# A minibinder against a putative pterin-4-alpha-carbinolamine dehydratase

A histidine in the loop between a helix and an exposed strand is the landmark of this site on the target, a putative pterin-4-alpha-carbinolamine dehydratase from Bacillaceae. An 89-residue minibinder closes around it, pairing its second strand with the target's strand and laying its second helix along the target's helix. All the complexes here are predicted structures, and every effect on binding is computed from them rather than measured.

Target sequence: MSVLSDQEVQMHLTNLPKWSIKEEKWIERRYLFKDYLQGITFVSKIAHLSEETNHHPFINIQYKSIFVSLTSWNAKGLTQLDIDLAKKFDQIYEETTIGSLS

Starting binder: SKEIERAEKQKKQFKAKRKAALKKLEENPFAFKEKYSFALDADGGGMFVEINGVPPKDKKEAKEIKKALEELFDVLEKIIDRYLKKLKS

Co-folded model of the target and the binder:
């Protein structure tokens, strides 16, 4: 898997507006939840997906704020796997929070 | 090998940590802080989960949090098991 250029990352981030570059080689998003339990359930779902894809995030649970960071360790930078996984995490978040509001 | 030995040690440590964490929730559900780090390849790549939270507001929420954490711990243990199985194959 090849490392994305800075321009390629910025192009992808236009479709991932809640994600930002962290320390050049990472992307990160903060996910907010009204309930602590909902946040932990979200973490379980993304951990499960990460296991299925064999690509694992850094997850920091700060009560109802959950920070998820992605990089490709072996490539020493950002790859398409990071972008694809970020999109899937956002989908899981939308399903988790929109469903509970309805 | 040395990687298998480390992976088995990390599984044993995680199992002990999850047992202690669930006991801590039962004994004092209003204080909970945990950190879990997993090496999932030889180059130091892996997964890190840090849990810092305000204590649950009541016993009902504490019970719900315990159930959610048990489910999360099951998923994390499966990730460790998969890595160990890959190293042994």
């Amino acid at each position: 898997m090849s490392v994305l250029s800075d321009q390629e990352v910025q192009m992808h981030l236009t479709n991932l507006p809640k994600w930002s570059i962290k320390e050049e080689k990472w992307i990160e998003r903060r996910y907010l939840f009204k309930d602590y339990l909902q946040g932990i359930t979200f973490v379980s779902k993304i951990a499960h997906l990460s296991e299925e894809t064999n690509h694992h995030p850094f997850i920091n649970i700060q009560y109802k704020s959950i920070f998820v960071s992605l990089t490709s360790w072996n490539a020493k930078g950002l790859t398409q796997l990071d972008i694809d996984l970020a999109k899937k995490f956002d989908q899981i978040y939308e399903e988790t929070t929109i469903g509970s509001l309805s | 090998s040395k990687e298998i030995e480390r992976a088995e040690k990390q599984k044993k440590q995680f199992k002990a940590k999850r047992k202690a964490a669930l006991k801590k929730l039962e004994e004092n559900p209003f204080a909970f802080k945990e950190k879990y780090s997993f090496a999932l390849d030889a180059d130091g790549g892996g997964m890190f989960v840090e849990i810092n939270g305000v204590p649950p507001k009541d016993k009902k929420e504490a019970k719900e949090i315990k159930k959610a954490l048990e489910e999360l711990f099951d998923v994390l243990e499966k990730i460790i098991d998969r890595y160990l199985k890959k190293l042994k194959s």

Each variant is made from the parent sequence, meaning the best design so far. Target residues are always identified as such, and all others belong to the binder.

## The helical face and the ends of the strand

We begin with G45->V/L72->F/V75->T. Loop residue G45 grazes target W73, while on the helix L72 rests on target V43 and V75 on target A47 and H48. The predicted result is a large setback, with no reliable placement of the binder. Crowding from the larger side chains or a hydroxyl in a nonpolar seam could be responsible, but this variant cannot separate them.

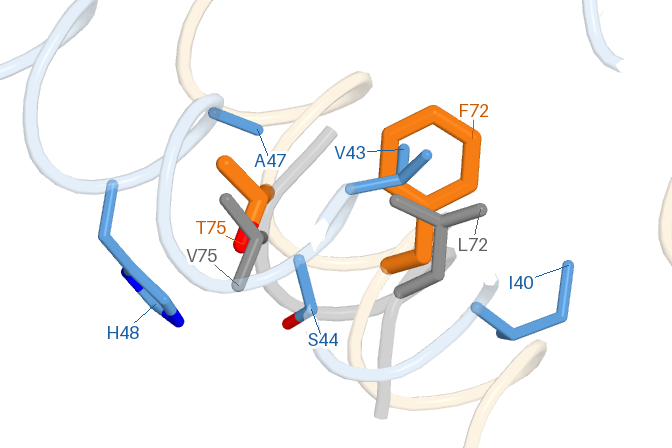
L72->F/V75->T, with old side chains in gray, new ones in orange, and target I40, V43, S44, A47 and H48 in blue. Each close-up shows one of several predicted models, with close polar atoms joined by dashes; the discussion ignores those that don't recur across predictions.

D43->Q/V54->A changes the loops at either end of the strand, where D43 brushes target N74 and V54 lies against target Y63. As modeled, it appears to enhance binding greatly, and it becomes the parent sequence. Q43 remains a marginal contact, but A54 settles on target Y36, M47 reaches target P57, and N52 meets target Q62. The smaller alanine may let the strand seat more closely, though neither edit is isolated.

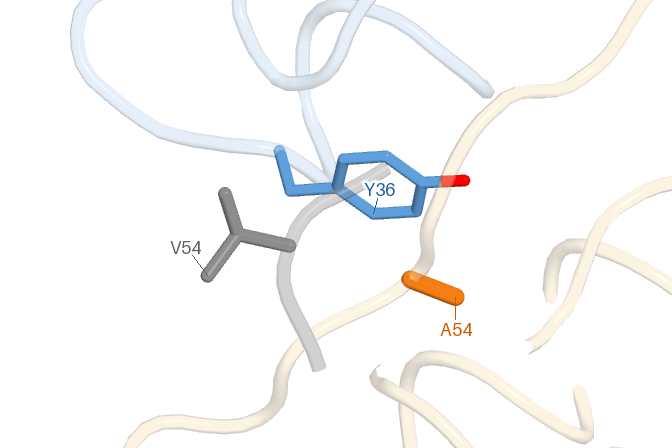
V54->A beside target Y36, with the old binder laid onto the new pose.

Consider N52->F/E64->I/A68->I. N52 makes a backbone hydrogen bond to target I61 and leans on target Q62, while helix residues E64 and A68 touch target L37 and I40, respectively. Predicted binding worsens sharply, and no dependable complex emerges. Nonpolar side chains might seem suited to leucine and isoleucine partners, but there may be too little room for these.

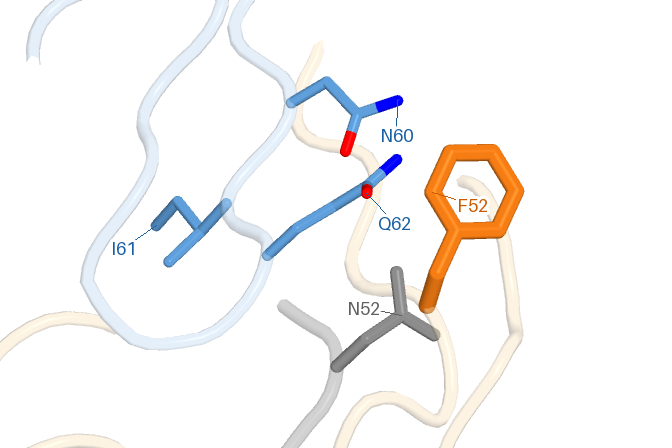
N52->F near target N60, I61 and Q62.

F48->E/E64->R/E71->N spans strand and helix. F48 lies against target F58 and pairs its backbone with target I59, E64 touches target L37, and E71 just reaches target S44. The computed summary is an improvement, and all three edits are carried forward. The new residues keep the same partners, so the contacts do not explain the gain. Evidently position 48 can sit against target F58 without an aromatic ring.

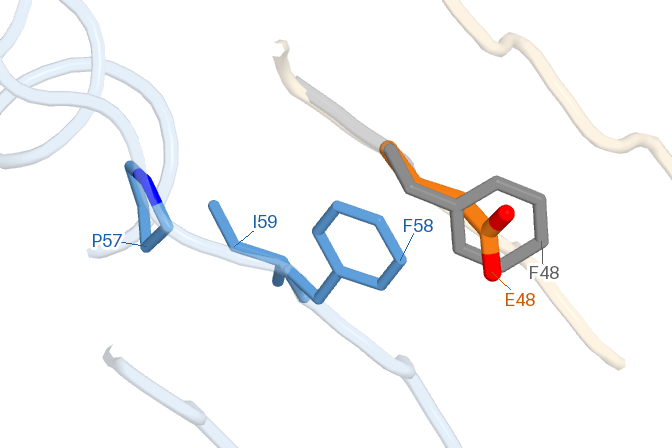
F48->E alongside target P57, F58 and I59.

## Around the target's histidine and tryptophan

In D41->Y/V75->I, the original loop aspartate skims target W73 and N74, and the helix valine sits on target A47. What is modeled here appears to impair binding severely, leaving the binder's position uncertain. Both edits add bulk, and even one more carbon might be awkward where the helices meet, although the tyrosine could equally be the cause.

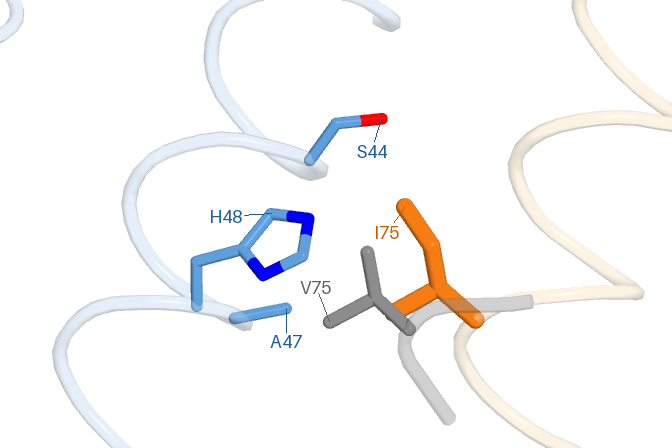
V75->I facing target S44, A47 and H48.

Take L40->F/G45->A/E48->D. L40 rests on target H56, G45 lies at the edge of target W73, and E48 contacts target F58 while pairing with target I59. Predicted binding falls steeply, with no convincing arrangement of the chains. The loop may resist larger residues, and aspartate is generally a poorer strand former than glutamate.

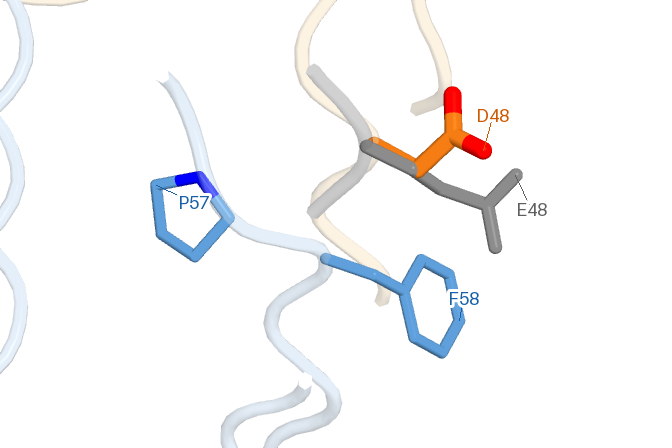
E48->D next to target P57 and F58.

M47->Y/E61->K/K78->N replaces a strand methionine nestled among target A47, H56 and P57. On the helix, E61 lies near the like-charged target D35, and K78 grazes target E51. The prediction amounts to a major setback, without a trustworthy pose. A rigid ring may not fit where methionine bends, and any benefit from relieving the charge repulsion is hidden.

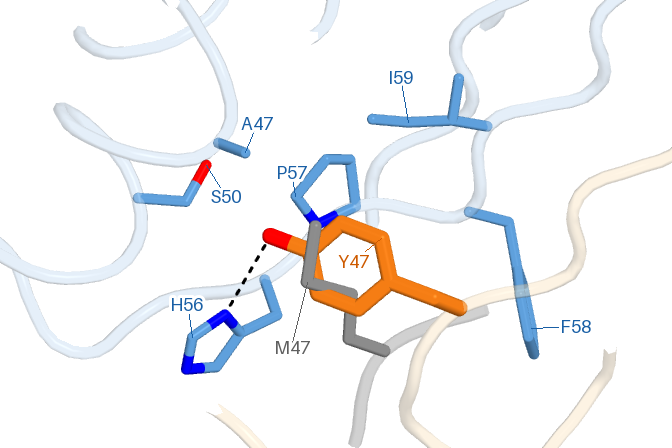
M47->Y among target A47, S50, H56, P57, F58 and I59.

In D41->S/G44->Q/E50->D, both old loop residues lightly touch target W73, and D41 also brushes target N74. E50 lies against target N60 and bonds through its backbone to target I59 and I61. Modeled binding appears much weaker, and the complex is poorly defined. Aspartate might unsettle the middle of the paired strand, or the other edits might reshape the loop.

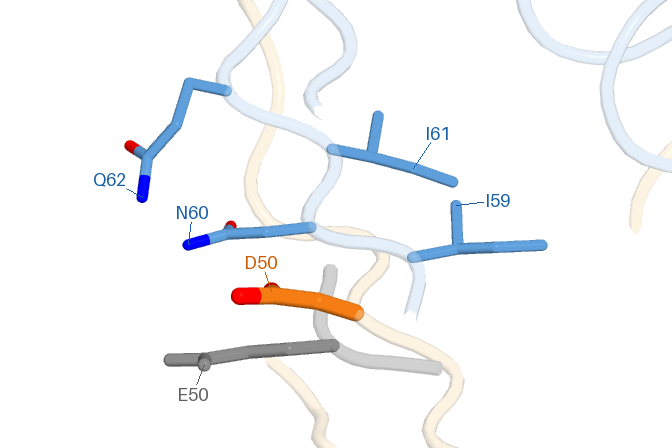
E50->D by target I59, N60, I61 and Q62, with the variant laid onto the earlier design's pose.

Now consider L69->I/I79->H, both on the helix. L69 meets target I40, and I79 fits against target E51 and H56. The pair greatly worsens predicted binding and gives no secure pose. Branching near the backbone at 69 could disturb helix packing, while a polar ring at 79 may be a poor substitute for an aliphatic contact.

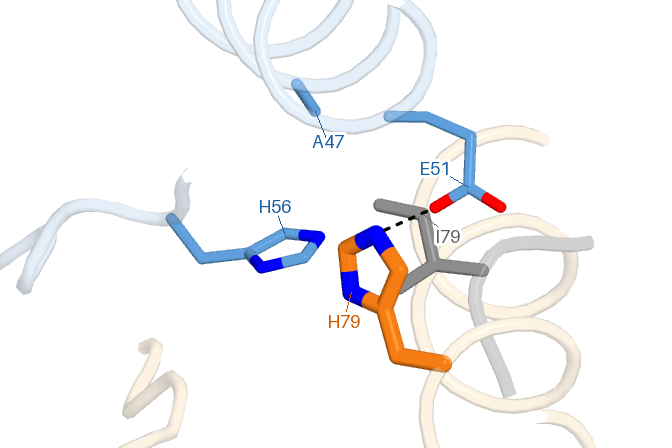
I79->H near target A47, E51 and H56.

D41->K reverses the charge of a loop residue that only skims target W73 and N74. In summary, it is a large predicted setback, and the binder finds no settled position. Such light contacts do not explain this. Aspartate may help organize the binder's own loop, which would also fit the variants carrying tyrosine or serine here.

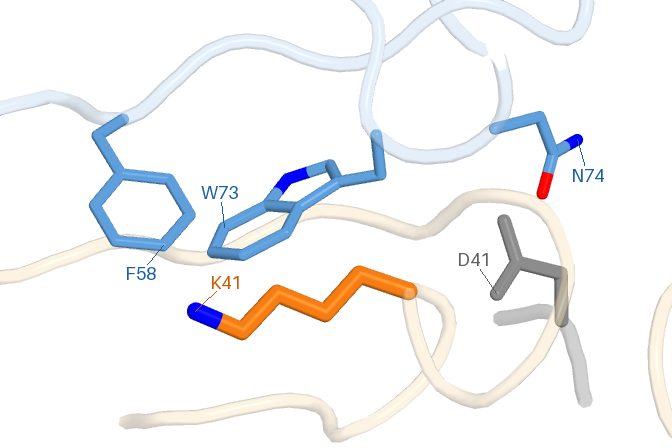
D41->K near target F58, W73 and N74, with the variant laid onto the earlier design's pose.

## The tyrosine patch and the flanking loops

A68->E/L69->E puts acids in place of neighboring helix residues that both rest on target I40. In the model, this appears to impair binding greatly. E68 touches target L37 and I40, E69 hydrogen-bonds to target Y36, N52 bonds to target Q62, and A54 reaches target Y63. However, G53 loses its backbone bond to target Y36, and P55 leaves target Y63. The new contacts probably cannot repay the cost of placing carboxylates in a nonpolar patch.

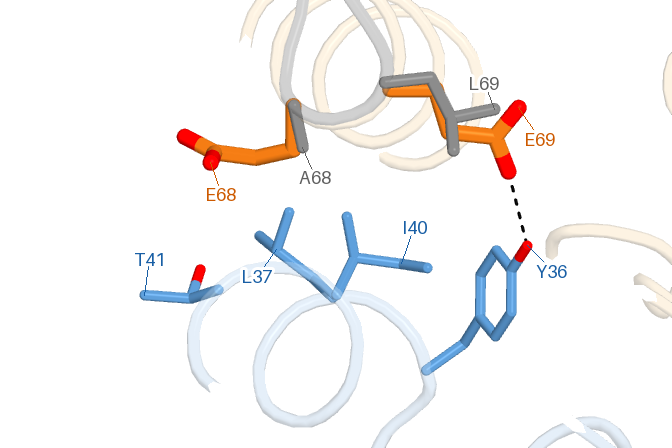
A68->E/L69->E against target Y36, L37, I40 and T41.

Look at G45->V alone, at the loop glycine bordering target W73. Expected binding drops sharply, and the binder cannot be placed with confidence. Valine here is therefore sufficient for a large loss, which leaves the earlier L72->F and V75->T unjudged. The loop may need glycine's small size or backbone freedom, consistent with the alanine-containing variant too.

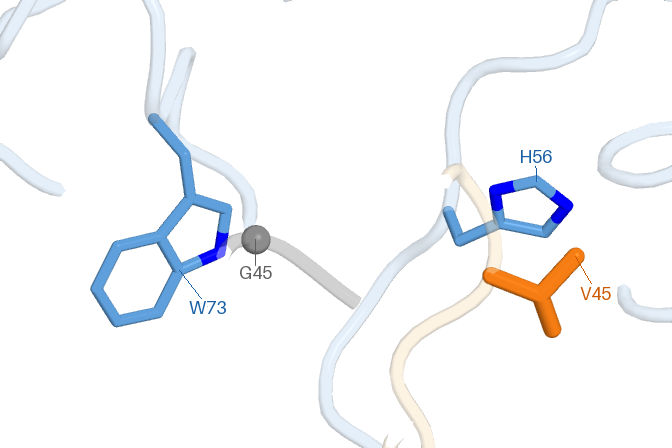
G45->V near target H56 and W73, with the variant laid onto the earlier design's pose.

N52->S/N71->E shortens the strand residue that pairs with target I61 and leans on target Q62, and restores glutamate where N71 brushes target S44. The computed outcome is a major setback. S52 only grazes target Q62 and Y63, and E71 has no lasting partner. E50 also leaves target N60, and G53 loses its bond to target Y36. Losses clustered around 52 suggest a loosened strand end, though serine is not tested alone.

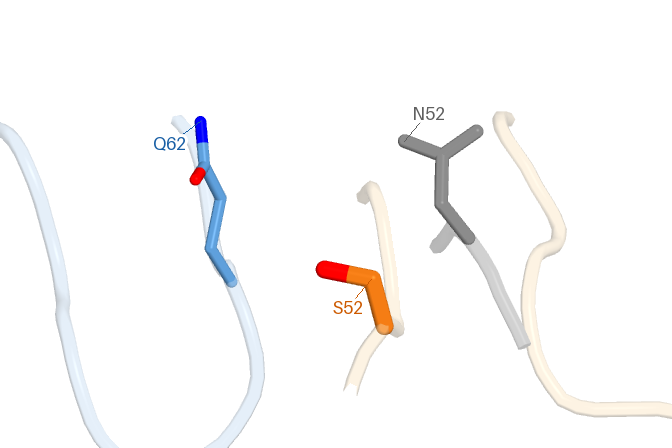
N52->S beside target Q62, with the old binder laid onto the new pose.

L40->H changes just the loop leucine lying on target H56. What is modeled appears to weaken binding severely, and no reliable complex results. The target's ring probably favors an aliphatic neighbor over another ring, a reading that also fits the variant containing L40->F.

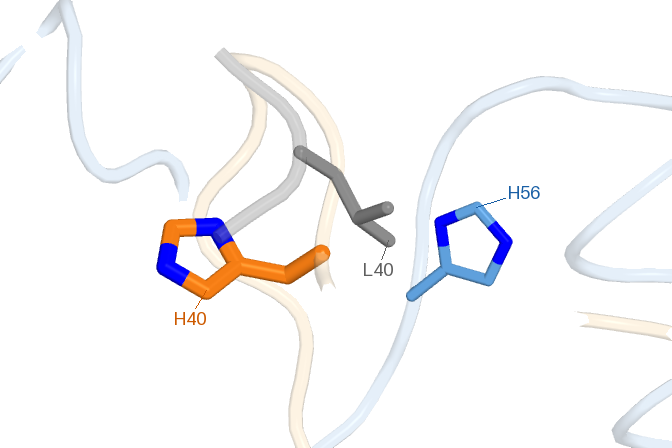
L40->H next to target H56.

Consider Q43->D/A54->V, which restores the starting residues where Q43 skims target N74 and A54 sits on target Y36. It tends to worsen predicted binding. D43 and V54 keep those same partners, so the contacts offer no clear cause. The result supports glutamine and alanine as a pair, still without showing which matters more.

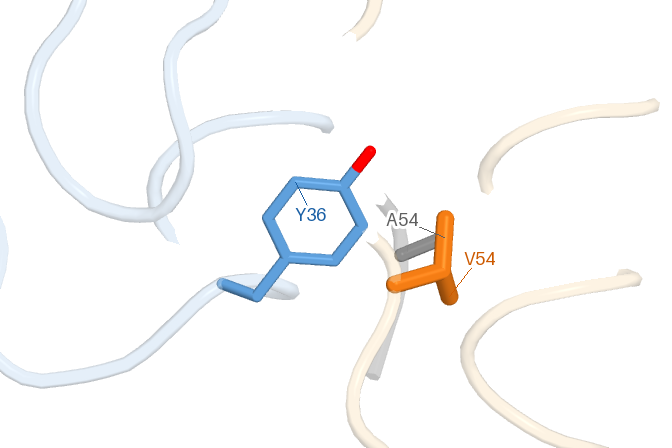
A54->V against target Y36.

## The paired strand and the helix rim

V49->L/I51->V alters strand residues that lie on target I59 and I61, respectively. For this pair the prediction is a large setback, with the docking left unresolved. Both edits preserve nonpolar character, so shape is the likelier issue: leucine adds bulk and gives up strand-favoring beta branching, while valine may leave a gap.

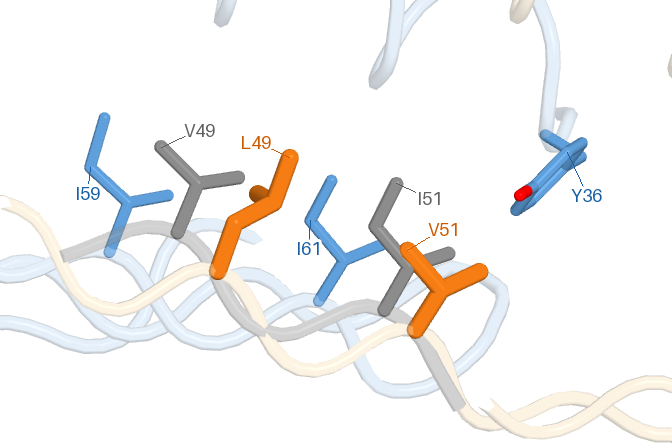
V49->L/I51->V facing target Y36, I59 and I61.

N52->I replaces the asparagine that pairs with target I61 and contacts target Q62. As modeled, it appears to impair binding. I52 keeps both interactions and adds a backbone bond to target Y63, and E50 gains a hydrogen bond to target N60, but G53 loses its bond to target Y36. With phenylalanine and serine also appearing in poorer variants, asparagine may best set up the loop that follows.

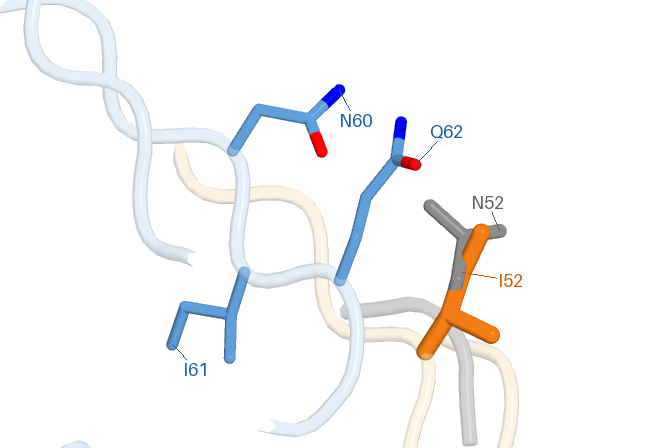
N52->I alongside target N60, I61 and Q62.

Take K78->L, at a helix lysine that scarcely reaches target E51. It tends to improve predicted binding and joins the parent sequence. L78 has no persistent contact with the target, but farther along the helix K86 gains a hydrogen bond to target N54. The benefit is probably indirect, perhaps through a steadier or slightly shifted helix.

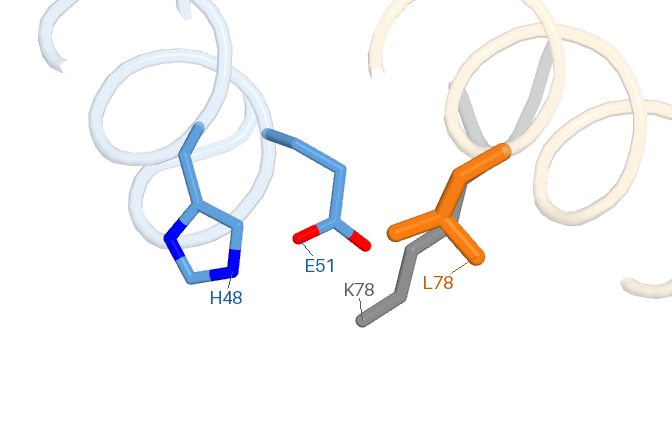
K78->L near target H48 and E51.

In G44->F/E50->L, the loop glycine has no regular target partner, whereas E50 pairs with target I59 and I61 and lies against target N60. The computed summary is a large setback, with no credible pose. The loop may need glycine's flexibility, or glutamate may better suit the polar target N60. These positions only ever change together, so the cause stays open.

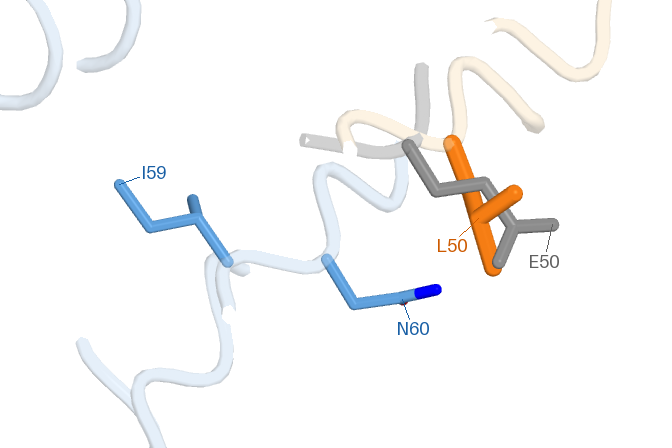
E50->L beside target I59 and N60.

## The interface as a whole

The best design carries D43->Q/F48->E/V54->A/E64->R/E71->N/K78->L. Its interface is modeled with confidence, and its predicted binding is far better than that of the start.

Final binder: SKEIERAEKQKKQFKAKRKAALKKLEENPFAFKEKYSFALDAQGGGMEVEINGAPPKDKKEAKRIKKALENLFDVLELIIDRYLKKLKS

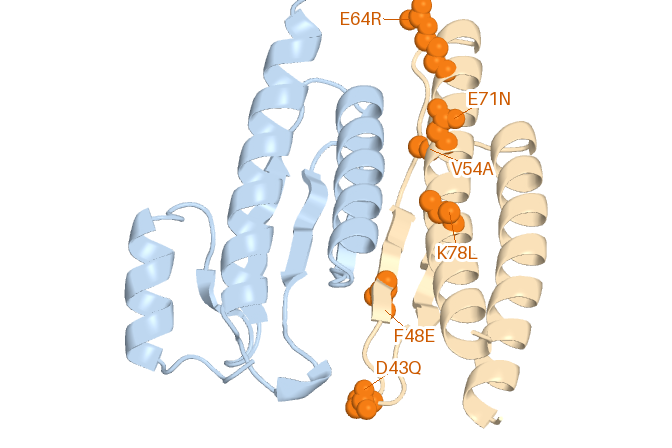
The final complex, with the target in pale blue, the binder in pale orange, and side chains that differ from the start as orange spheres.

The predictions favor a binder whose residues 48, 50 and 52 pair through the backbone with the target from P57 to Y63. Glutamates at 48 and 50 and asparagine at 52 suit that strand, with beta-branched V49 and I51 against target I59 and I61. Just beyond it, small G53 and A54 meet target Y36, and P55 rests on target Y63.

Around target H56, the models prefer nonpolar, non-aromatic side chains: L40, M47 and I79. The helix continues that surface with I65, A68, L69, L72 and V75, and ends in polar contacts, a salt bridge from R82 to target E51 and a hydrogen bond from K86 to target N54. Leucine is favored over lysine at 78, outside the contact surface.

The predictions argue against paired acids facing target I40, histidine at 40, lysine at 41, valine at 45 and isoleucine at 52. More tentatively, since the edits come in groups, they disfavor extra bulk between the helices and aspartate in the strand. The favored designs leave the aliphatic core intact and keep D41 and the loop glycines near target W73, however lightly these touch the target.